The target is an isomerase from Streptomyces termitum.

Target sequence: MPQIAVDHSAPLDRRGFALALHALLAEATGVPAAACTTRFRRVEEAFTGTGTAERAVAHVDIVLRYGRHDDAKRRISKAVLALLRGHLAPPGDARLSVEIRDFENSYVEG

Starting antibody Fv (VH and VL, each numbered sequentially along its own chain): VH: QVQLQQSGAELMKPGASVKISCKATGYISDLNFLEWVKQRPGHGLEWIGEIDLDDLRTNYNEKFKGKATFTADTSSNTAYMQLSSLTSEDSAVYYCARIPVLKVEKGSYWGQGTSVTVSS VL: DIKMTQSPSSMYASLGERVTITCKASQDISKWLSWFQQKPGKSPKTLIYRASNLADGVPSRFSGSGSGQDYSLTISSLEYEDMGIYYCLQTDGLPWTFGSGTKLEIK

Here is the predicted structure of the unmutated complex.
Amino acid sequence: MPQIAVDHSAPLDRRGFALALHALLAEATGVPAAACTTRFRRVEEAFTGTGTAERAVAHVDIVLRYGRHDDAKRRISKAVLALLRGHLAPPGDARLSVEIRDFENSYVEG
Amino acid sequence: QVQLQQSGAELMKPGASVKISCKATGYISDLNFLEWVKQRPGHGLEWIGEIDLDDLRTNYNEKFKGKATFTADTSSNTAYMQLSSLTSEDSAVYYCARIPVLKVEKGSYWGQGTSVTVSS
Amino acid sequence: DIKMTQSPSSMYASLGERVTITCKASQDISKWLSWFQQKPGKSPKTLIYRASNLADGVPSRFSGSGSGQDYSLTISSLEYEDMGIYYCLQTDGLPWTFGSGTKLEIK
């Protein structure tokens, strides 16, 4: 049920990251890892800061069922950020970000 | 190896303020949160609160709001807790700690403790 | 606040004995529970996090279990170095709250 999207231009061990991420979320939320879906989307071009230098990016967007305090979501997000950094392949100076949001009540699965 | 080194023991008068430091040494790139813990003799451990070392956001145990104030100086890798309006109930050993709550968090570190004694 | 009821408050046990210490939370804490050991004059040391995960450098004779409101720490075969005070801590909700501690002494 957790839905994850990863937008990145930074080289990333996609499979390794997704498997580790699903395990982390299962621990943190109690939802089985098998219920997690991670989609990867390639960023063709990214500009950061003043726009004069192109810096690699990776952003992880995680949507979960509601019911967690913002502090809990923040702790999970920081753990995901560290995990993301560890799966850069090769390691490098990329701008990384993670956000956790709650599903709206309109969310349904098929 | 990360170590948390706290400032030395303090003998204080009632009504004064004290500032305890906690310096992280070694590799600290993933030290996101720092917890502060109080221990009075015979009273066990009590969580005072925490500071996020990345953006300096704080969470306080309601019991310590107005008593404890957390700050940090990221340039020196040092966190601080100030205790105000000291009373004899503030006499305790105070710890700073990094307490992992997820498997991916690799390190558990506790400072050596700072003894604060408040006397008349 | 989530109340943690820790039992027993103190106990004596023999070397090699299996020791179990329990904590009960006032509500379901979804395995967000840690165990600590504190030896006299020393800082606490993390033993277990997330109910059952052994912290680095902790001997395998220590284990944690539980779910919902009920959690336990087990020492499979007590050693002399295991004397001290044991605390649980719930990390499910703010404020984080410790159990009152269990003093473990060897007969």
């Amino acid at each position: 049920m957790p839905q994850i999207a990863v937008d990145h231009s930074a080289p990333l061990d996609r499979r390794g990251f997704a498997l580790a991420l699903h395990a982390l979320l299962a621990e943190a939320t109690g939802v089985p890892a098998a219920a997690c879906t991670t989609r990867f989307r390639r960023v063709e071009e990214a500009f950061t800061g003043t726009g004069t230098a192109e810096r690699a990016v990776a952003h992880v967007d995680i949507v979960l069922r509601y019911g967690r305090h913002d502090d809990a979501k923040r702790r999970i997000s920081k753990a995901v950020l560290a995990l993301l950094r560890g799966h850069l392949a090769p390691p490098g100076d990329a701008r990384l970000s993670v956000e956790i949001r709650d599903f709206e009540n309109s969310y349904v699965e098929g | 190896q990360v170590q948390l080194q706290q400032s030395g023991a303090e003998l204080m008068k009632p009504g004064a303020s004290v500032k305890i430091s906690c310096k992280a040494t070694g590799y600290i790139s993933d030290l996101n949160f720092l917890e502060w813990v109080k221990q009075r003799p015979g009273h066990g451990l009590e969580w005072i609160g925490e500071i996020d070392l990345d953006d300096l956001r704080t969470n306080y145990n309601e019991k310590f709001k107005g008593k404890a104030t957390f700050t940090a100086d990221t340039s020196s890798n040092t966190a601080y807790m100030q205790l105000s309006s000291l009373t004899s109930e503030d006499s305790a050993v105070y710890y700073c700690a990094r307490i992992p709550v997820l498997k991916v968090e690799k390190g558990s570190y506790w400072g050596q403790g700072t003894s604060v004694t408040v006397s008349s | 606040d989530i109340k943690m009821t820790q039992s027993p408050s103190s106990m004596y046990a023999s070397l090699g004995e299996r020791v179990t210490i329990t904590c009960k939370a006032s509500q379901d804490i979804s395995k967000w529970l840690s165990w600590f050991q504190q030896k006299p004059g020393k800082s606490p040391k993390t033993l277990i996090y997330r109910a059952s995960n052994l912290a680095d450098g902790v001997p395998s004779r220590f284990s944690g279990s539980g779910s919902g409101q009920d959690y336990s720490l087990t020492i499979s075969s007590l050693e002399y170095e295991d004397m001290g005070i044991y605390y649980c801590l719930q990390t499910d909700g703010l404020p984080w709250t410790f159990g009152s501690g269990t003093k473990l002494e060897i007969k």

Every structure and every effect on binding described here comes from computation, with no experiment behind it.

Step 1. In the starting design, the first template, VH Asp54 forms a salt bridge with target Lys78, and VH Leu102 in CDR-H3 rests against target Glu27 and Ala28. Are VH Asp54Gln and VH Leu102Lys together likely to make the binder stickier?

Prediction: No, likely far less sticky, so the template stays. The variant cannot be placed reliably on the target. Removing an acid beside a lysine and putting a charge in place of a hydrophobic contact could each hurt, and this step cannot separate them.

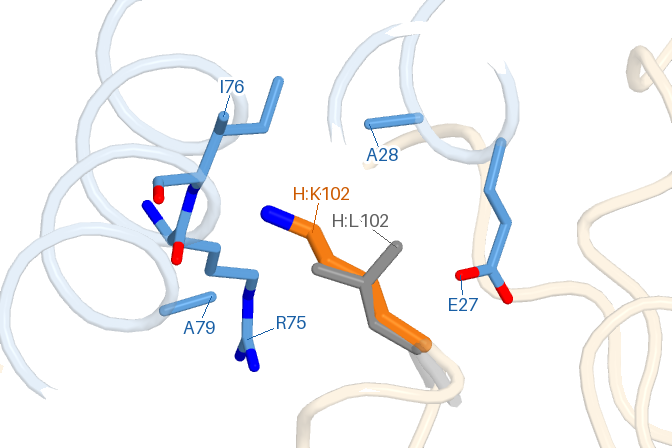
VH Leu102Lys laid onto the earlier design's pose, with the old side chain gray, the new one orange, and target Glu27, Ala28, Arg75, Ile76 and Ala79 blue. These views use one predicted model apiece and draw its polar contacts as dashes; only those that persist from model to model count as bonds in the text.

Step 2. VH Leu102, still against target Glu27 and Ala28, is edited alone. Does VH Leu102Phe raise, lower or preserve binding?

Prediction: It roughly preserves it, and the template keeps leucine. The ring holds both contacts and also reaches target Arg75, Ile76 and Ala79. The site seems to accept a larger hydrophobic group without rewarding it.

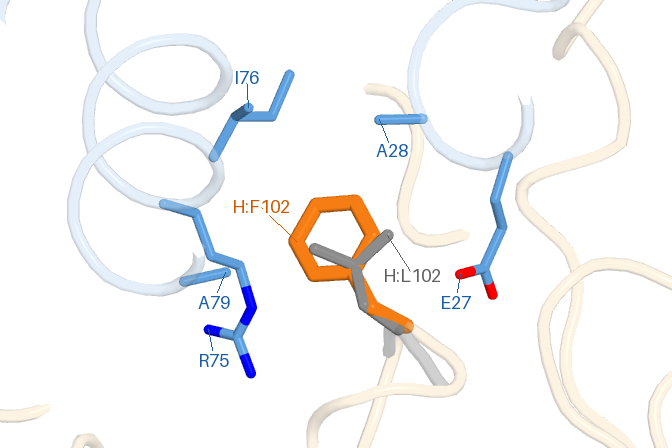
VH Leu102Phe with target Glu27, Ala28, Arg75, Ile76 and Ala79.

Step 3. VL Asp92 in CDR-L3 has no lasting contact with the target. After VL Asp92Trp, how well does the binder bind?

Prediction: Probably better than before, and this becomes the template. The tryptophan lies against the target's loop at Gly67 and Arg68. VL Trp32 trades its packing against target Ala28 for a hydrogen bond to that residue's backbone and contacts with Ala72 and Ile76, while VH Leu102 leaves target Glu27. The gain plausibly comes from a broad ring covering loop surface that the short aspartate left unused.

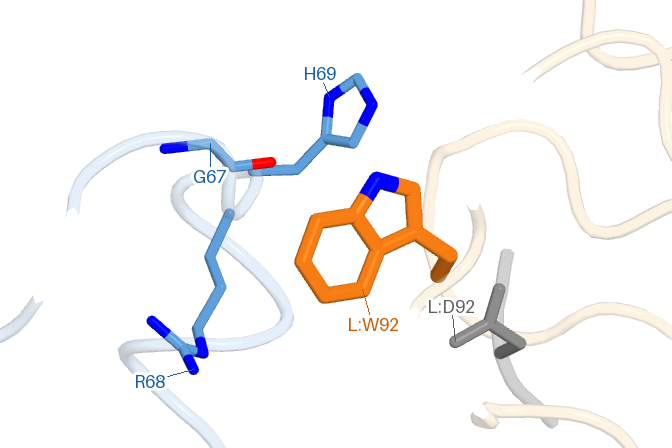
VL Asp92Trp with target Gly67, Arg68 and His69.

Step 4. VH Leu102 now touches target Ala28 and Ile76. If the binder carried VH Leu102Gly, would its binding get stronger?

Prediction: No, it would weaken sharply, and the edit is dropped. No dependable bound arrangement emerges. Glycine takes away the hydrophobic side chain and loosens the backbone, which probably costs CDR-H3 an anchor.

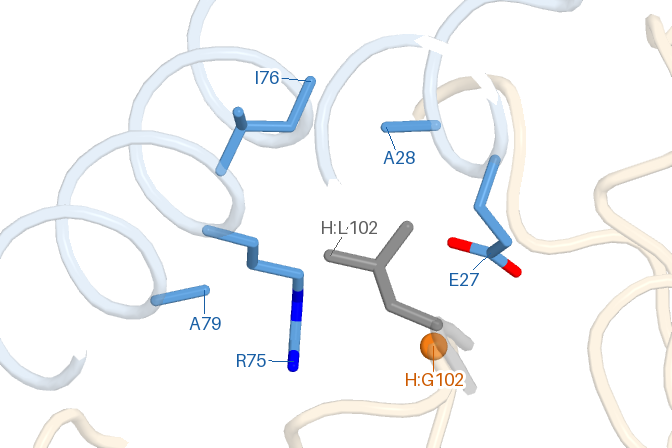
VH Leu102Gly with target Glu27, Ala28, Arg75, Ile76 and Ala79.

Step 5. VH Arg57 in CDR-H2 leans on target Arg74, bringing two positive charges close. Is VH Arg57His likely to make the binder stickier?

Prediction: Yes, likely stickier, and it joins the template. Histidine keeps the contact with Arg74 but is mostly neutral, so it presumably relieves the repulsion. VH Asp55 also gains a salt bridge to target Lys78, and VH Leu102 regains target Glu27.

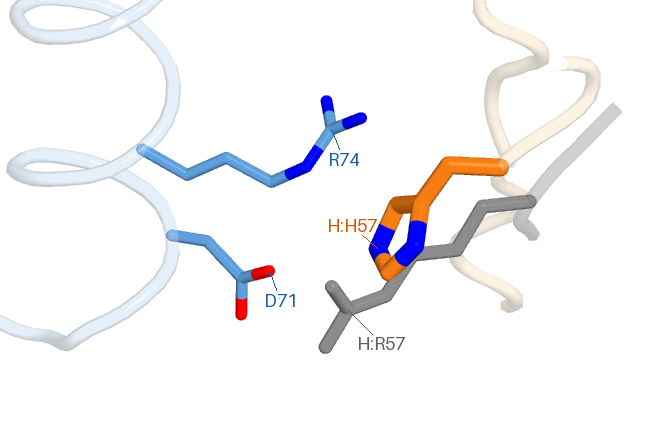
VH Arg57His with target Asp71 and Arg74.

Step 6. VH Leu102 sits against target Glu27, Ala28 and Ile76. Does VH Leu102His raise, lower or preserve binding?

Prediction: It lowers it greatly, so leucine stays. Histidine only grazes target Arg75, Ile76 and Ala79. VH Lys103 loses its backbone hydrogen bond to target Glu27, the VH Asp55 bridge to target Lys78 breaks, and VH Glu50 ends up near the like-charged target Asp71. Since phenylalanine is tolerated here and glycine is not, the position appears to need bulk that is also nonpolar.

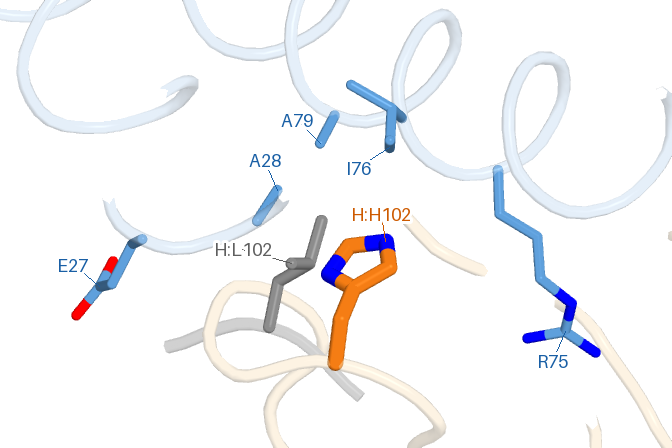
VH Leu102His with target Glu27, Ala28, Arg75, Ile76 and Ala79.

Step 7. VH Val101 in CDR-H3 contacts target Arg75, and VL Gly93 in CDR-L3 just brushes target His69. After VH Val101Leu and VL Gly93Asp, how well does the binder bind?

Prediction: Probably better than before, and both edits enter the template. The leucine stays against Arg75, while the aspartate lightly touches target Arg68 and His69. VH His57 gains a hydrogen bond to target Asp71, and VH Asn59 packs against that same acid. VL Trp32 picks up target Arg68, giving up the contacts it gained in step 3. A fuller fit at Arg75 or an acid near Arg68 might help, but neither edit can be credited alone.

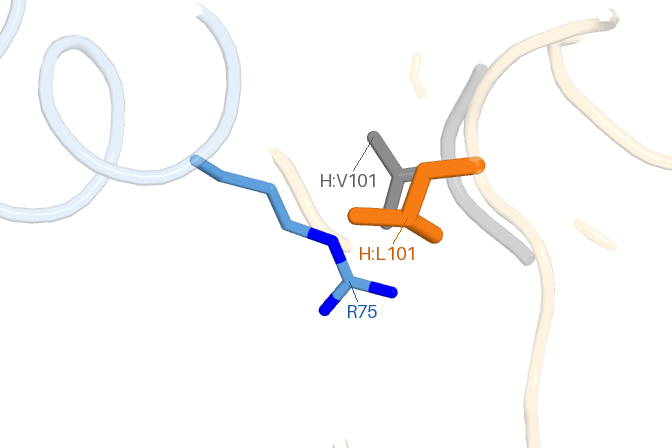
VH Val101Leu with target Arg75.

Step 8. VH Ser29 in CDR-H1 makes no consistent target contact, and VH Val104 in CDR-H3 meets target Leu24 and Ala79. If the binder carried VH Ser29Glu and VH Val104Ile, would its binding get stronger?

Prediction: Yes, it would get stronger, and both are carried forward. The glutamate lies along target Arg85 and forms a salt bridge with it, while the isoleucine shifts to target Leu83. VH Asp30 adds a backbone hydrogen bond to target Lys78 and a contact with Leu81. The binder covers more of this helix, a likely source of the gain, though each edit's share is unknown.

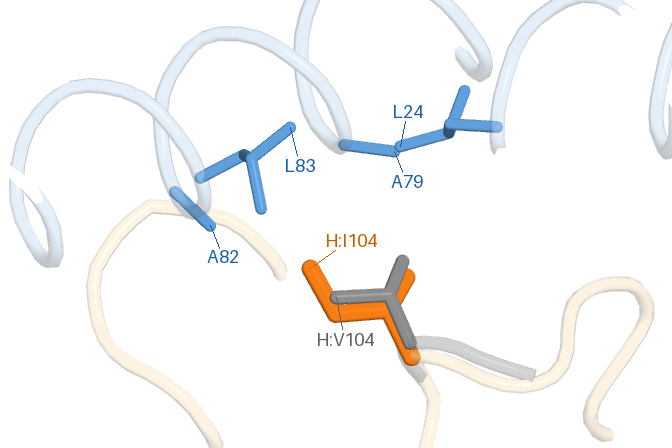
VH Val104Ile with target Leu24, Ala79, Ala82 and Leu83.

Step 9. VH Glu105 in CDR-H3 forms a salt bridge with target Arg75, and VL Trp32 in CDR-L1 touches target Ala28 and Arg68. Are VH Glu105Pro and VL Trp32Tyr likely to make the binder stickier?

Prediction: No, likely much less sticky, and neither is kept. Proline touches target Ala79 but cannot pair with Arg75. Tyrosine hydrogen-bonds to the Ala28 backbone in place of the tryptophan's packing. VH Asp30 loses target Lys78 and Leu81, and VH Leu31 loses Lys78, although VH Asn32 and VL Trp96 pick up contacts. The missing charge, a constrained CDR-H3 and the smaller ring could all contribute.

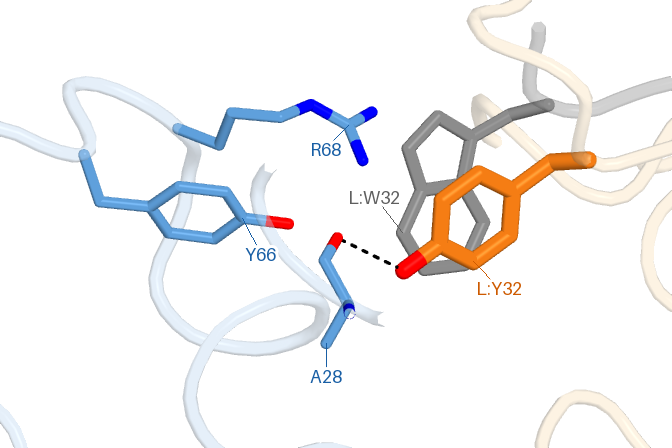
VL Trp32Tyr with target Ala28, Tyr66 and Arg68.

Step 10. VH Ile28 in CDR-H1 has no regular partner on the target, while VH Asp55 in CDR-H2 forms a salt bridge with target Arg74. Do VH Ile28Met and VH Asp55Asn raise, lower or preserve binding?

Prediction: They lower it, and the template stands. Methionine finds no partner either, and the neutral asparagine only skims Arg74. VH Glu29 lets go of target Arg85, and VH Asp30 of target Leu81. The lost charge pair is a natural suspect, but the methionine may also unsettle its CDR-H1 neighbours.

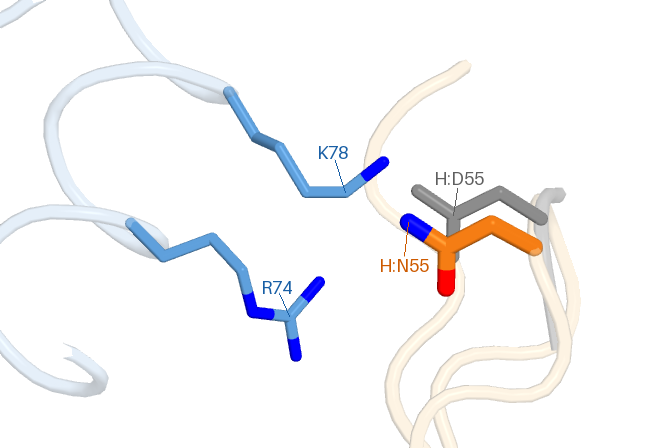
VH Asp55Asn with target Arg74 and Lys78.

Step 11. VL Asp93 makes only glancing contact with target Arg68 and His69. After VL Asp93Glu, how well does the binder bind?

Prediction: Probably about as well as before, so aspartate remains. The longer acid touches the same pair just as lightly. VH His57 loses its hydrogen bond to target Asp71 and VL Leu94 its contact with target His69, at no evident cost.

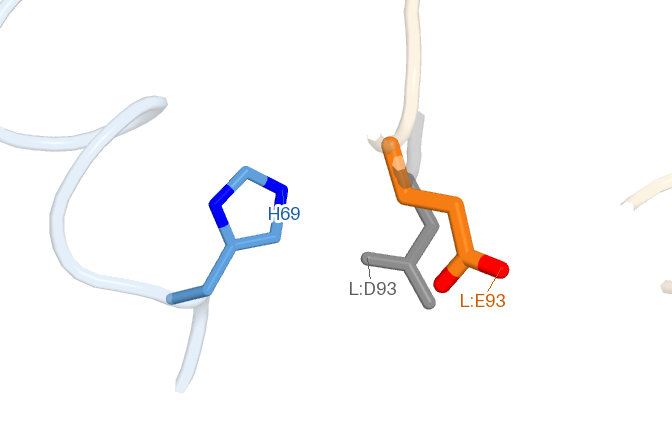
VL Asp93Glu with target His69.

Step 12. VH Ile104 rests on target Leu83. If the binder carried VH Ile104Leu, would its binding get stronger?

Prediction: No, it would stay about the same, and the template keeps isoleucine. Leucine holds Leu83 and adds target Ala79. This nonpolar patch seems indifferent to where the side chain branches.

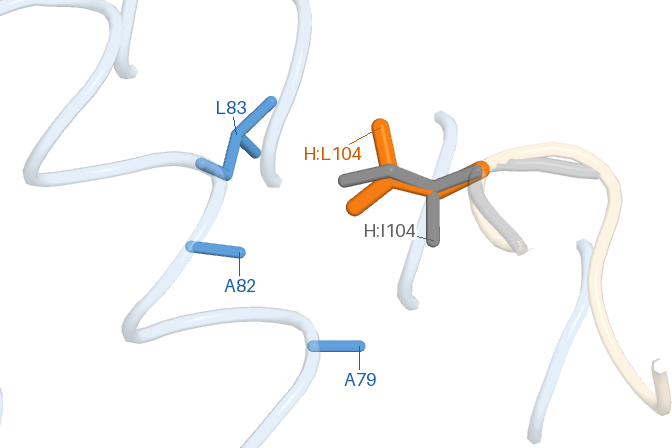
VH Ile104Leu with target Ala79, Ala82 and Leu83.

Step 13. VH Glu105 pairs with target Arg75. VL Trp92 lies against target Arg68 and makes backbone hydrogen bonds to Arg68 and His69. Are VH Glu105Tyr and VL Trp92Gln likely to make the binder stickier?

Prediction: No, likely less sticky, and both are set aside. Tyrosine scarcely meets Arg75, and glutamine retains only the backbone bond to Arg68. VL Trp96 gains a contact with Arg75, but VH Glu29 loses target Arg85 and VH Asp30 its bond to target Lys78. The result fits a need for the acid, the large ring or both.

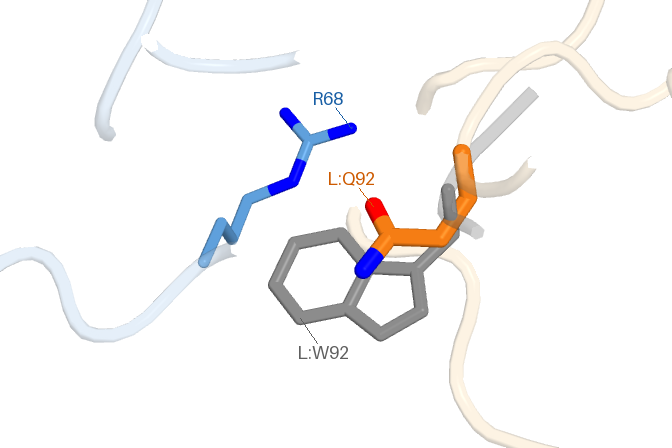
VL Trp92Gln with target Arg68.

Step 14. VL Asp93 still sits at the fringe of target Arg68 and His69. Does VL Asp93Thr raise, lower or preserve binding?

Prediction: It roughly preserves it, leaving the template unchanged. Threonine makes the same faint contacts. With aspartate, glutamate and threonine about equal, negative charge seems unnecessary here, which weakens one explanation for step 7.

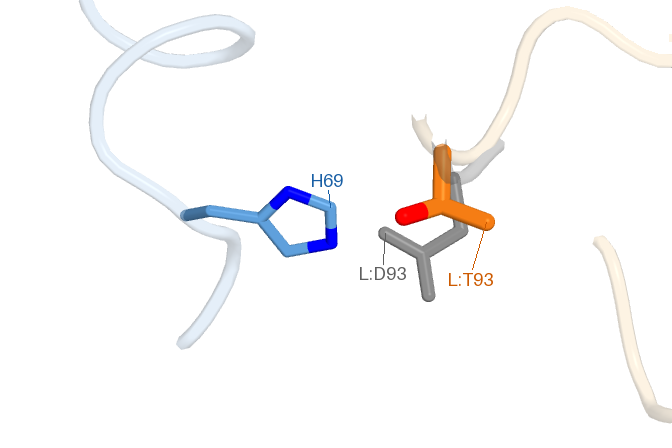
VL Asp93Thr with target His69.

Step 15. VH Phe33 in CDR-H1 contacts target Arg75 and Lys78, and VL Trp32 contacts target Ala28 and Arg68. After VH Phe33Trp and VL Trp32Asn, how well does the binder bind?

Prediction: Probably less well than before, so neither is adopted. The new tryptophan keeps only Arg75, and the asparagine hardly reaches Arg68. VL Asp93 gains a hydrogen bond to target His69, but the VH Glu29 and Asp30 links to target Arg85 and Lys78 again disappear. Reduced packing at either edited site could be responsible.

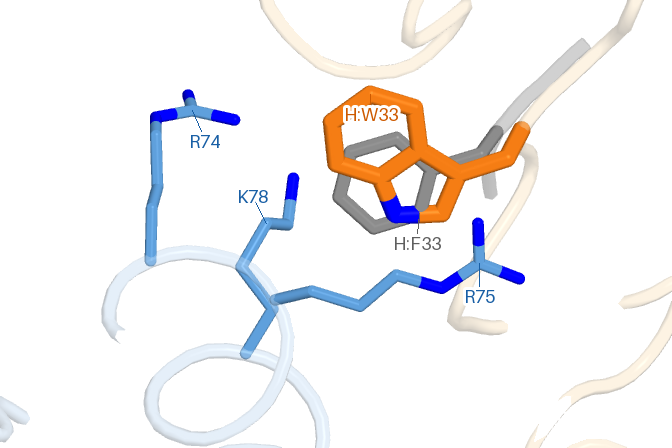
VH Phe33Trp with target Arg74, Arg75 and Lys78.

Step 16. VL Arg50 in CDR-L2 lies against target Glu27 and forms a salt bridge with it. If the binder carried VL Arg50Phe, would its binding get stronger?

Prediction: No, it would weaken instead, and arginine stays. Phenylalanine still touches Glu27 but cannot balance its charge, the probable cause. New contacts from VH Lys103 to Glu27 and from VL Asp93 to target His69 do not compensate. The VH Glu29 and Asp30 links to target Arg85 and Lys78 also go, a distant loss that the local contacts do not explain.

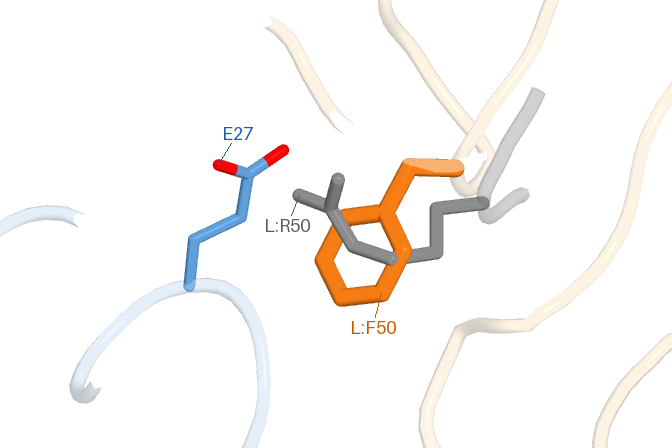
VL Arg50Phe with target Glu27.

The best design overall is the template from step 8, carrying VH Ser29Glu, Arg57His, Val101Leu and Val104Ile with VL Asp92Trp and Gly93Asp. It is predicted to bind far better than the starting design, through a confidently modelled interface.

Final sequence: VH: QVQLQQSGAELMKPGASVKISCKATGYIEDLNFLEWVKQRPGHGLEWIGEIDLDDLHTNYNEKFKGKATFTADTSSNTAYMQLSSLTSEDSAVYYCARIPLLKIEKGSYWGQGTSVTVSS VL: DIKMTQSPSSMYASLGERVTITCKASQDISKWLSWFQQKPGKSPKTLIYRASNLADGVPSRFSGSGSGQDYSLTISSLEYEDMGIYYCLQTWDLPWTFGSGTKLEIK

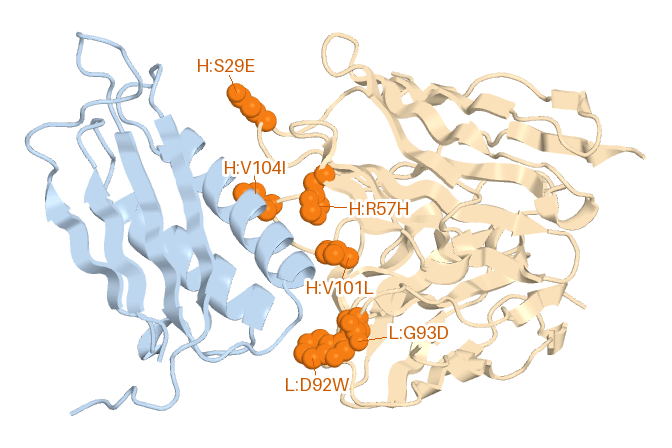
The final complex, with the target pale blue, the binder pale orange and the side chains that differ from the start as orange spheres.

For this target, the predictions favor acids along its basic helix: VH Glu35, Glu50 and Glu105 at target Arg75, VH Asp52 and Asp55 at target Arg74, with Asp52 also reaching Lys78, and VH Glu29 and Asp30 at target Arg85. Beside Arg74, they prefer histidine to arginine at VH 57. Target Glu27 calls for the opposite charge, supplied by VL Arg50.

They also favor nonpolar bulk: leucine or phenylalanine at VH 102 against target Glu27 and Ala28, isoleucine or leucine at VH 104 against target Leu83, and tryptophan at VL 92 against target Arg68. VH Phe33 and VL Trp32 look worth keeping, though they and the acids are replaced only in paired edits. VL 93 tolerates some variety. The things to avoid are a tiny or polar residue at VH 102, a positive charge beside target Arg74, and edits that give up an existing salt bridge.